A glutamate on one helix of large ribosomal subunit protein uL22 sits where the two chains of this antibody Fv meet, touched by loops from both. No experiment stands behind what follows: the structures and the binding outcomes are all predictions.

Target: MENKTAKAYLRYVRISPRKVQIVCDLIRGKDAGTAMAILMQTHKSASEPLQKLLKSAVANAENNFGMDPSKLVVSEVFATPGPILKRMMPRAQGRAYRINKRTSHVTLAVTEKA

Starting design: VH: EVQLQESGPSLVKPSQTLSLTCSVTGDSITRGLWSWIRKFPGNKLEYMGYINSDGKTYYHPSLKSRISITRDTSKNQHYLQLSSVTTEDTATYYCANLANGYWGEGTLVTVSA VL: DIVLTQSPATLSVTPGDSVSLSCRASQSVSSFLHWYQQKSHESPRLLIKYTTMLDSGIPSRFSGSGSGTDFTLSINSVETEDFGMYFCQQRYDAPYTFGGGTKLEIK

This is the structural model for those sequences.
Amino acid sequence: MENKTAKAYLRYVRISPRKVQIVCDLIRGKDAGTAMAILMQTHKSASEPLQKLLKSAVANAENNFGMDPSKLVVSEVFATPGPILKRMMPRAQGRAYRINKRTSHVTLAVTEKA
Amino acid sequence: EVQLQESGPSLVKPSQTLSLTCSVTGDSITRGLWSWIRKFPGNKLEYMGYINSDGKTYYHPSLKSRISITRDTSKNQHYLQLSSVTTEDTATYYCANLANGYWGEGTLVTVSA
Amino acid sequence: DIVLTQSPATLSVTPGDSVSLSCRASQSVSSFLHWYQQKSHESPRLLIKYTTMLDSGIPSRFSGSGSGTDFTLSINSVETEDFGMYFCQQRYDAPYTFGGGTKLEIK
């Protein structure tokens, strides 16, 4: 709030918010370099989208706000529910049933530490 | 379009102060991180320091005792001063905003008796 | 200071060849590694930021990869305008440092 914050967003990520939030919790509060290292060694579906998101937030911080990338901290990172993708899957004997695929919107913010 | 241009003397005597100006057009120096980089004979690049959007500076530790980076926001210019120069300070000096890929044309400064 | 070692020092190629340029860091720089091109009598030009992100206007034949300490700039099908010097730079930890460069030349 008092310091500049740079944000990046991913929308319509085809991973449930709960699964994304688990990975978000690993990097919240970490400096940007440490956060990236954690994501690279974390073998979860949300790791790669969050790596891309972190790169975007760091680039925004440097390009738009003149922040020093060596001083950045992940100040906020969270997932919110996106649309549920509803599909019909054929089954044996002509029956079909509904499959729900949850999506997420993910926000990541970095701020420059003093 | 954003343009950066270095200006200042091309010849400086040893022990004097090297003073350069970077004039920026097309963007405000109150946004972004504005750097000085020099390229020595033999193609070695050295990052010298920056002035950020808040006017705070960072200097390379090897230069810390003799470097000063300042700005004048009303002129949209930032400045490099390097005191007590020697012939080893002979280089092409660039101003840059590295994150956005903006570089000046560079100015060769020769330090010679 | 983090030392960036580029190899090879000189790479001689024919237009149309595909090449890879190496940059190795003395300690991890995570993904905070950038690539610049510099032709004779010109200022450096940003090619790739944060290891893999092409800067605006850079042809798709350029790509970057790597992480931690080992990084690669790849050029698929070198064009005549691509000859010149290539530098890597880290902005992970201060002081920011550049590699010694790789010269890409025609042969």

Antibody residues are marked heavy or light and numbered sequentially along each chain; unmarked residues belong to the target. The glutamate is E62, and the site extends across the loop holding G66 and D68 and the helix holding G33 and M36. Each mutant is made from the running best and compared with it.

Is binding enhanced by heavy A99→H with light R91→K? The alanine, in CDR-H3, rests against E62 and N63, and the arginine, in CDR-L3, forms a salt bridge with E62.

Prediction: No, essentially unaltered, so the starting design stays. The histidine hydrogen-bonds to E62 and reaches A59, while the lysine keeps the bridge and touches P69. Losses elsewhere, including the bond from heavy S53 to K4, may offset these gains.

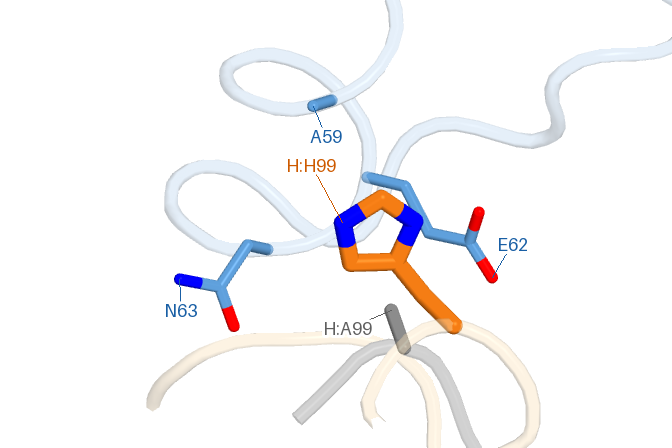
Heavy A99→H beside A59, E62 and N63, with the old side chain gray, the new one orange and the target blue. In every panel, a dashed line is a polar contact in that particular model; some don't hold up in repeat predictions, and the text doesn't count them.

How would you characterise heavy K56→R with light Y92→R? The lysine, in CDR-H2, has no lasting target contact, and the tyrosine, in CDR-L3, lies against G33.

Prediction: Improved binding, making this the running best. Heavy R56 forms a salt bridge with E112, light R92 still meets G33, and heavy N52 gains a bond to the G66 backbone. The new bridge is a plausible cause, though neither replacement is tested alone.

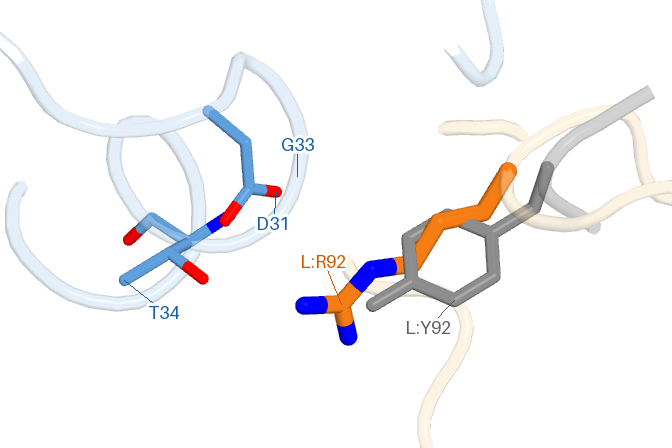
Light Y92→R near D31, G33 and T34.

Would you keep or drop heavy L33→F with light Y96→V? The leucine, in CDR-H1, touches E62 and G66, and the tyrosine, in CDR-L3, hydrogen-bonds to D68.

Prediction: Drop it; binding suffers badly. The phenylalanine keeps the leucine's partners, but the valine loses touch with the target and heavy N52 loses its G66 bond. Crowding from one ring or a gap left by the other could be responsible.

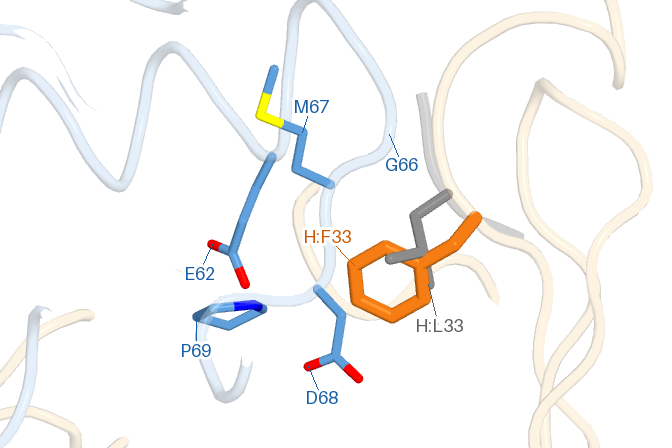
Heavy L33→F with E62 and the stretch from G66 to P69.

Does light S30→G enhance binding? This CDR-L1 serine hydrogen-bonds to the G33 backbone and touches M36.

Prediction: No, essentially unaltered, and the serine stays. Glycine only grazes M36 and M40, so the serine's bond seems to contribute little, perhaps because water can replace it.

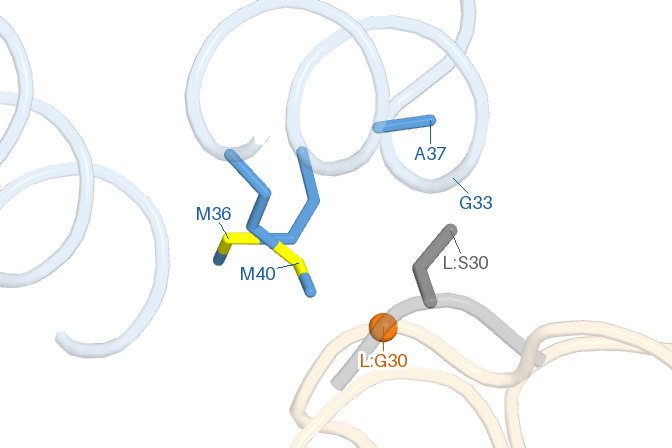
Light S30→G beside G33, M36, A37 and M40.

What is the binding outcome of heavy L33→E? The leucine sits against E62 and G66.

Prediction: Impaired binding. The glutamate still meets G66 but brings a negative charge close to D68, and heavy N52 lets go of G66. Repulsion from this acidic patch probably outweighs a regained bond between heavy S53 and K4.

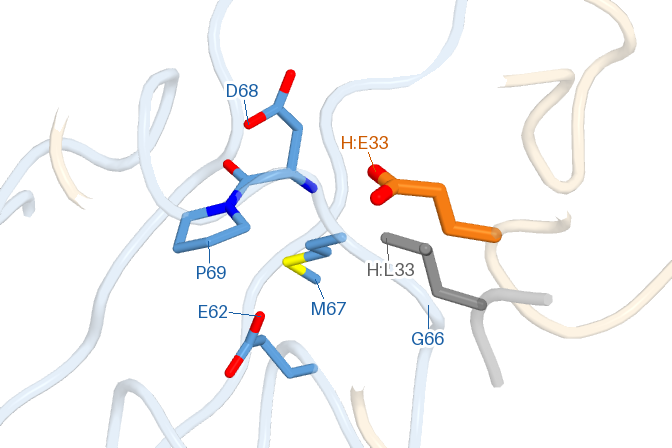
Heavy L33→E among E62, G66, M67, D68 and P69.

Is light F32→Y one to keep or drop? This CDR-L1 ring covers A32, G33 and M36.

Prediction: Drop it; binding suffers. The tyrosine keeps A32 but trades G33 and M36 for V58 and P69. Its hydroxyl finds no bonding partner on the target and may push the ring out of a snug, nonpolar seat.

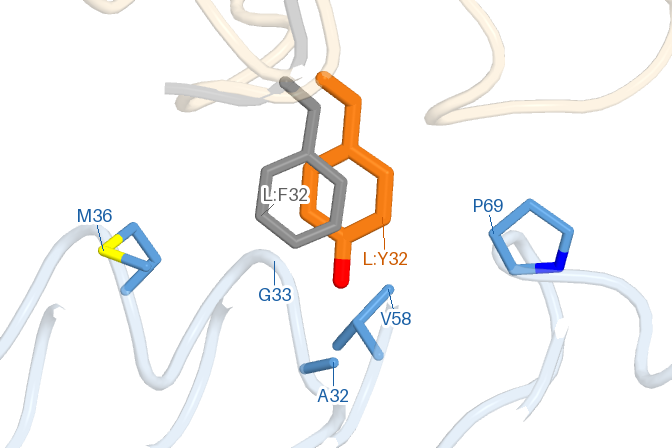
Light F32→Y with A32, G33, M36, V58 and P69.

Is binding enhanced by light R91→E with light Y96→I? The arginine pairs with E62, and the tyrosine bonds to D68.

Prediction: No, greatly diminished, and the complex has no reliable modelled arrangement. New contacts therefore cannot be described. Putting an acid opposite E62 is a likely problem, but the loss of the tyrosine could also contribute.

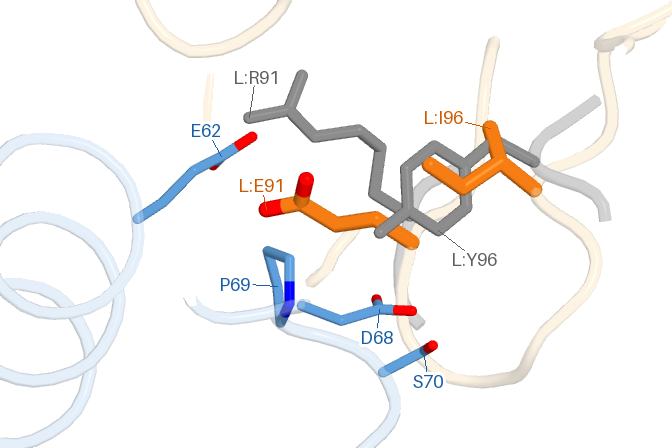
Light R91→E and light Y96→I with E62, D68, P69 and S70.

How would you characterise heavy Y50→F? This CDR-H2 tyrosine both leans on D68 and hydrogen-bonds to it.

Prediction: Impaired binding. The ring stays against D68, but the bond is gone, and a new contact between light Y96 and P69 does not compensate. Since only a hydroxyl is removed, that group appears to matter, probably by satisfying a partly covered carboxylate.

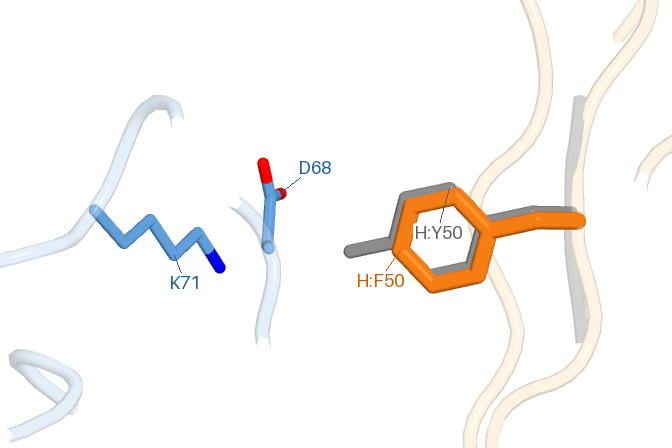
Heavy Y50→F next to D68 and K71.

Would you keep or drop light S30→I with light F32→A? The serine bonds to the G33 backbone and touches M36, while the ring spans A32, G33 and M36.

Prediction: Drop it; binding suffers. The isoleucine settles against G33, M36 and A37, but the alanine makes no lasting contact. Losing the ring is the likelier cause, given the earlier tolerance of change at light 30.

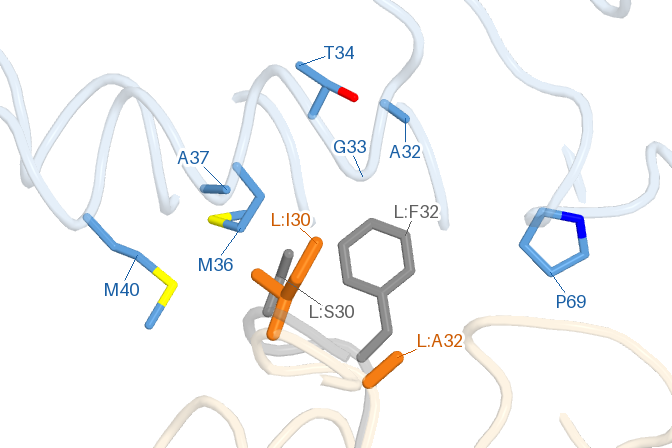
Light S30→I and light F32→A near A32, G33, M36 and A37.

Does heavy G32→Q enhance binding? This CDR-H1 glycine only skims E62, N63 and G66.

Prediction: Yes, enhanced, and it becomes the running best. The glutamine hydrogen-bonds to the N63 backbone, plausibly using a carbonyl left available near the helix end. Its neighbours also shift: heavy L33 gains D68 and heavy S53 bonds to K4, while heavy N52 loses G66 and heavy D54 loses its K4 salt bridge and nears E112.

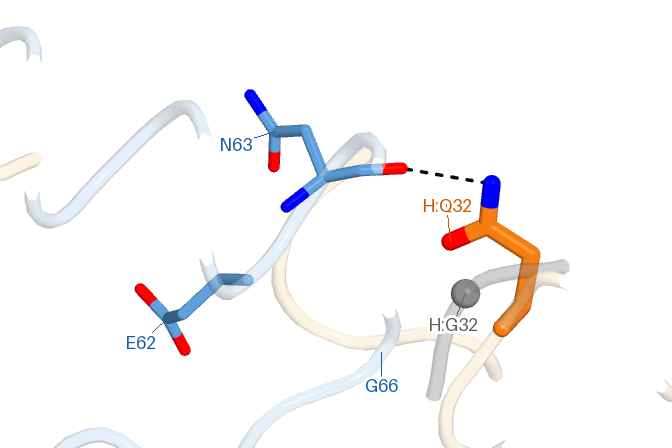
Heavy G32→Q beside E62, N63 and G66.

What is the binding outcome of light F32→E with light R92→F? The phenylalanine now covers A32 and G33, and the arginine touches G33.

Prediction: Impaired binding. Light F92 keeps the G33 contact, but light E32 leaves the ring's patch, touching P69 and coming close to the like charge of E62. Light S30 also loses its contacts. Repulsion and lost packing offer a reasonable explanation, though the replacements cannot be separated.

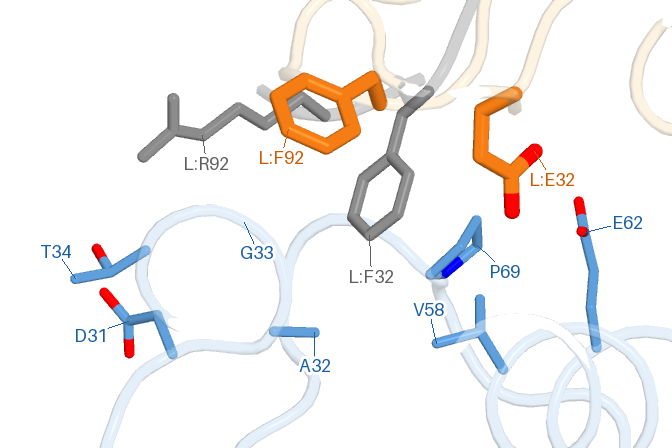
Light F32→E and light R92→F with A32, G33, V58, E62 and P69.

Is heavy S53→K with heavy A99→S one to keep or drop? The CDR-H2 serine bonds to K4 and the F65 backbone, and the alanine rests against E62 and N63.

Prediction: Drop it; binding suffers badly. The lysine touches F65 and takes over the E112 bridge from heavy R56, but makes neither of the old bonds. Heavy S99 bonds to N63 and the E62 backbone. These new polar contacts may not repay the lost ones or the cost of burying a hydroxyl.

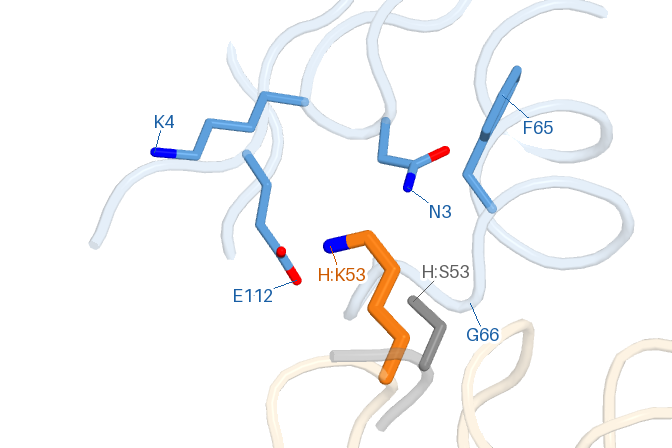
Heavy S53→K near K4, F65, G66 and E112.

Is binding enhanced by heavy S53→W with light R92→N? The serine bonds to K4 and the F65 backbone, and the arginine meets G33.

Prediction: No, essentially unaltered, so neither is carried forward. The tryptophan keeps the F65 bond and lies against K4 and G66, while the asparagine just brushes G33 and S70. There seems to be room for bulk at heavy 53, although a gain and a loss could be cancelling.

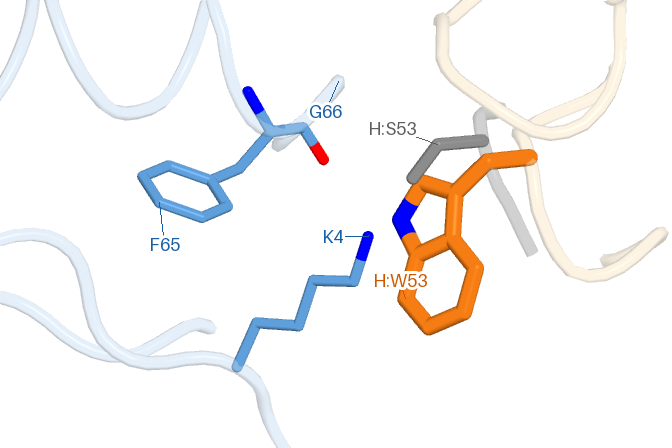
Heavy S53→W with K4, F65 and G66.

How would you characterise light Y96→F? The tyrosine hydrogen-bonds to D68.

Prediction: Unchanged binding, and the tyrosine stays. The phenylalanine gives up the bond and nestles against P69 and S70, which may make up the difference. Of the two tyrosines bonded to D68, only heavy Y50 appears to need its hydroxyl.

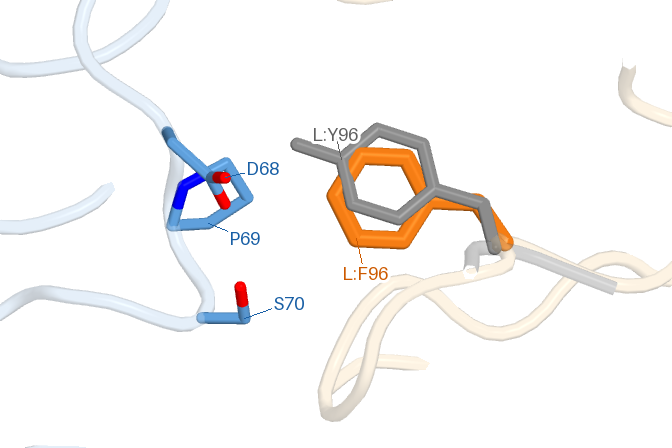
Light Y96→F beside D68, P69 and S70.

Would you keep or drop light R91→M? The arginine forms a salt bridge with E62.

Prediction: Drop it; binding suffers badly, and no dependable bound structure emerges. Methionine is long and flexible but uncharged. Since lysine is tolerated in an earlier pair, the positive charge facing E62 is probably what counts.

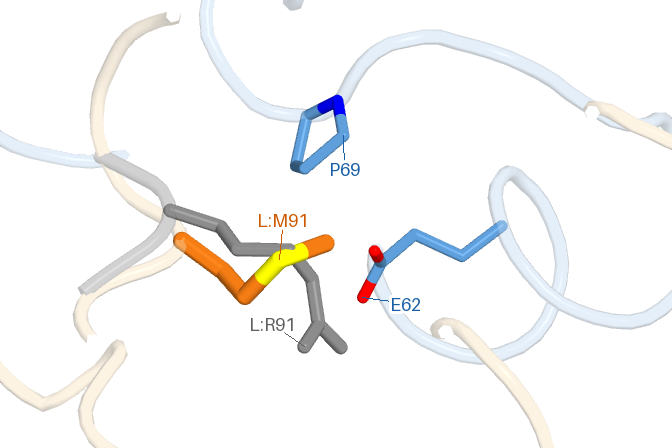
Light R91→M, laid onto the earlier design's pose, with E62 and P69.

Does light S30→A with light A94→T enhance binding? The serine bonds to the G33 backbone and touches M36, while the alanine, in CDR-L3, only grazes S70.

Prediction: Yes, enhanced, and both join the running best. Light A30 keeps M36 without the bond, and light T94 brushes D68 and S70. A methyl group may suit the methionine, but these modest contacts neither explain the gain nor show which replacement supplies it.

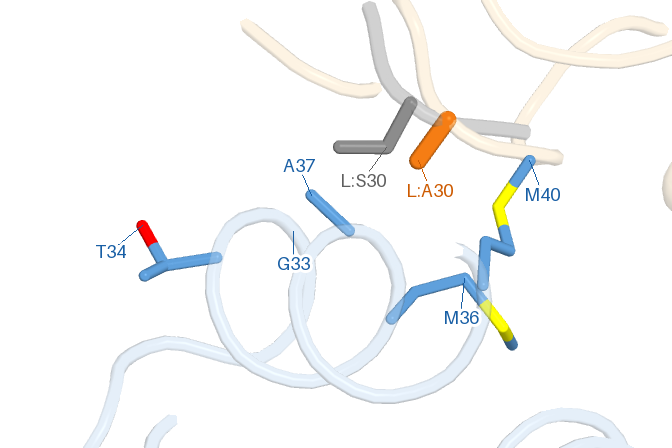
Light S30→A near G33, T34, M36, A37 and M40.

What is the binding outcome of light T94→L? The threonine is in faint contact with D68 and S70.

Prediction: Unchanged binding, so the threonine stays. Leucine extends to K71 but touches all three only lightly, suggesting a rim position with little surface to bury.

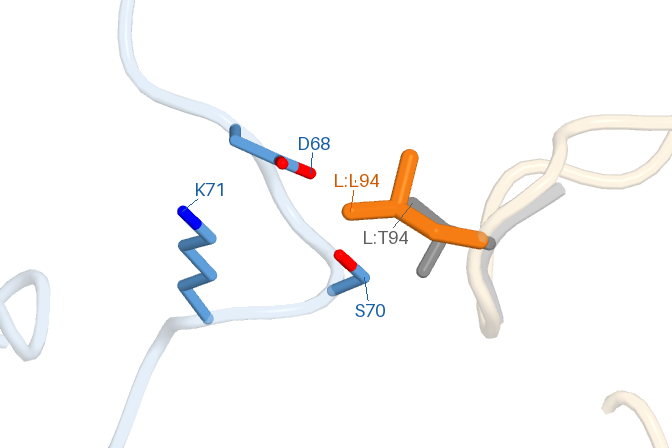
Light T94→L with D68, S70 and K71.

Is heavy L33→Q with light D93→L one to keep or drop? The leucine now lies against G66 and D68, and the aspartate, in CDR-L3, skims S70.

Prediction: Drop it; binding suffers badly. The glutamine keeps G66 but loses D68, light L93 still only skims S70, and heavy N52 gains a bond to E112. A polar group may be unwelcome at heavy 33, as the glutamate also suggests, but the contacts do not account for so large a fall.

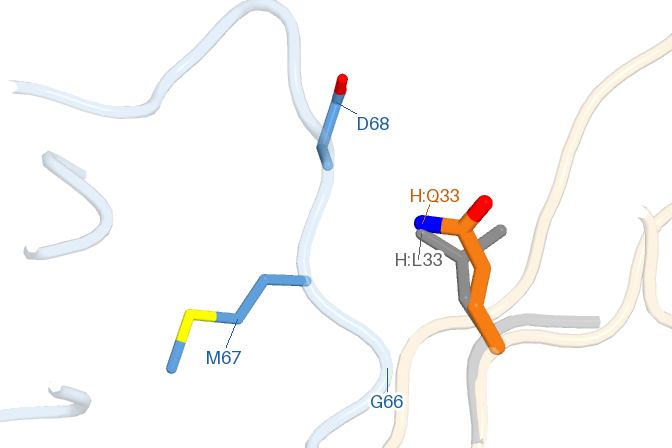
Heavy L33→Q beside G66, M67 and D68.

The best design overall carries heavy G32→Q and K56→R with light S30→A, Y92→R and A94→T. It is predicted to bind far better than the start, through a confidently modelled interface.

Final design: VH: EVQLQESGPSLVKPSQTLSLTCSVTGDSITRQLWSWIRKFPGNKLEYMGYINSDGRTYYHPSLKSRISITRDTSKNQHYLQLSSVTTEDTATYYCANLANGYWGEGTLVTVSA VL: DIVLTQSPATLSVTPGDSVSLSCRASQSVASFLHWYQQKSHESPRLLIKYTTMLDSGIPSRFSGSGSGTDFTLSINSVETEDFGMYFCQQRRDTPYTFGGGTKLEIK

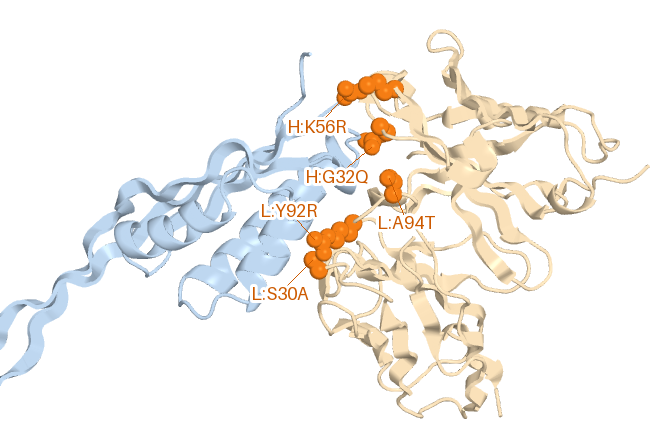
The whole final complex, with the target pale blue, the antibody pale orange and the side chains that differ from the start as orange spheres.

What does this target want from a binder? The predictions favor answering its acidic centre with a positive charge at light 91 for E62 and a tyrosine hydroxyl at heavy 50 for D68. Around these, they favor phenylalanine at light 32 over A32, G33 and V58, leucine at heavy 33 against G66, and an aromatic ring at light 96, with or without its hydroxyl. Glutamine at heavy 32 adds a useful bond to the N63 backbone. Arginine at heavy 56, reaching E112, and a small residue at light 30, beside M36, also fit, though their gains come in paired replacements.

Light Y50 against the E62 helix and heavy D54 against K4 help form the final interface but are never varied, while light 94 appears permissive. The predictions argue against removing the charge at light 91, placing acids near E62 or D68, and shrinking the ring at light 32 or making it more polar.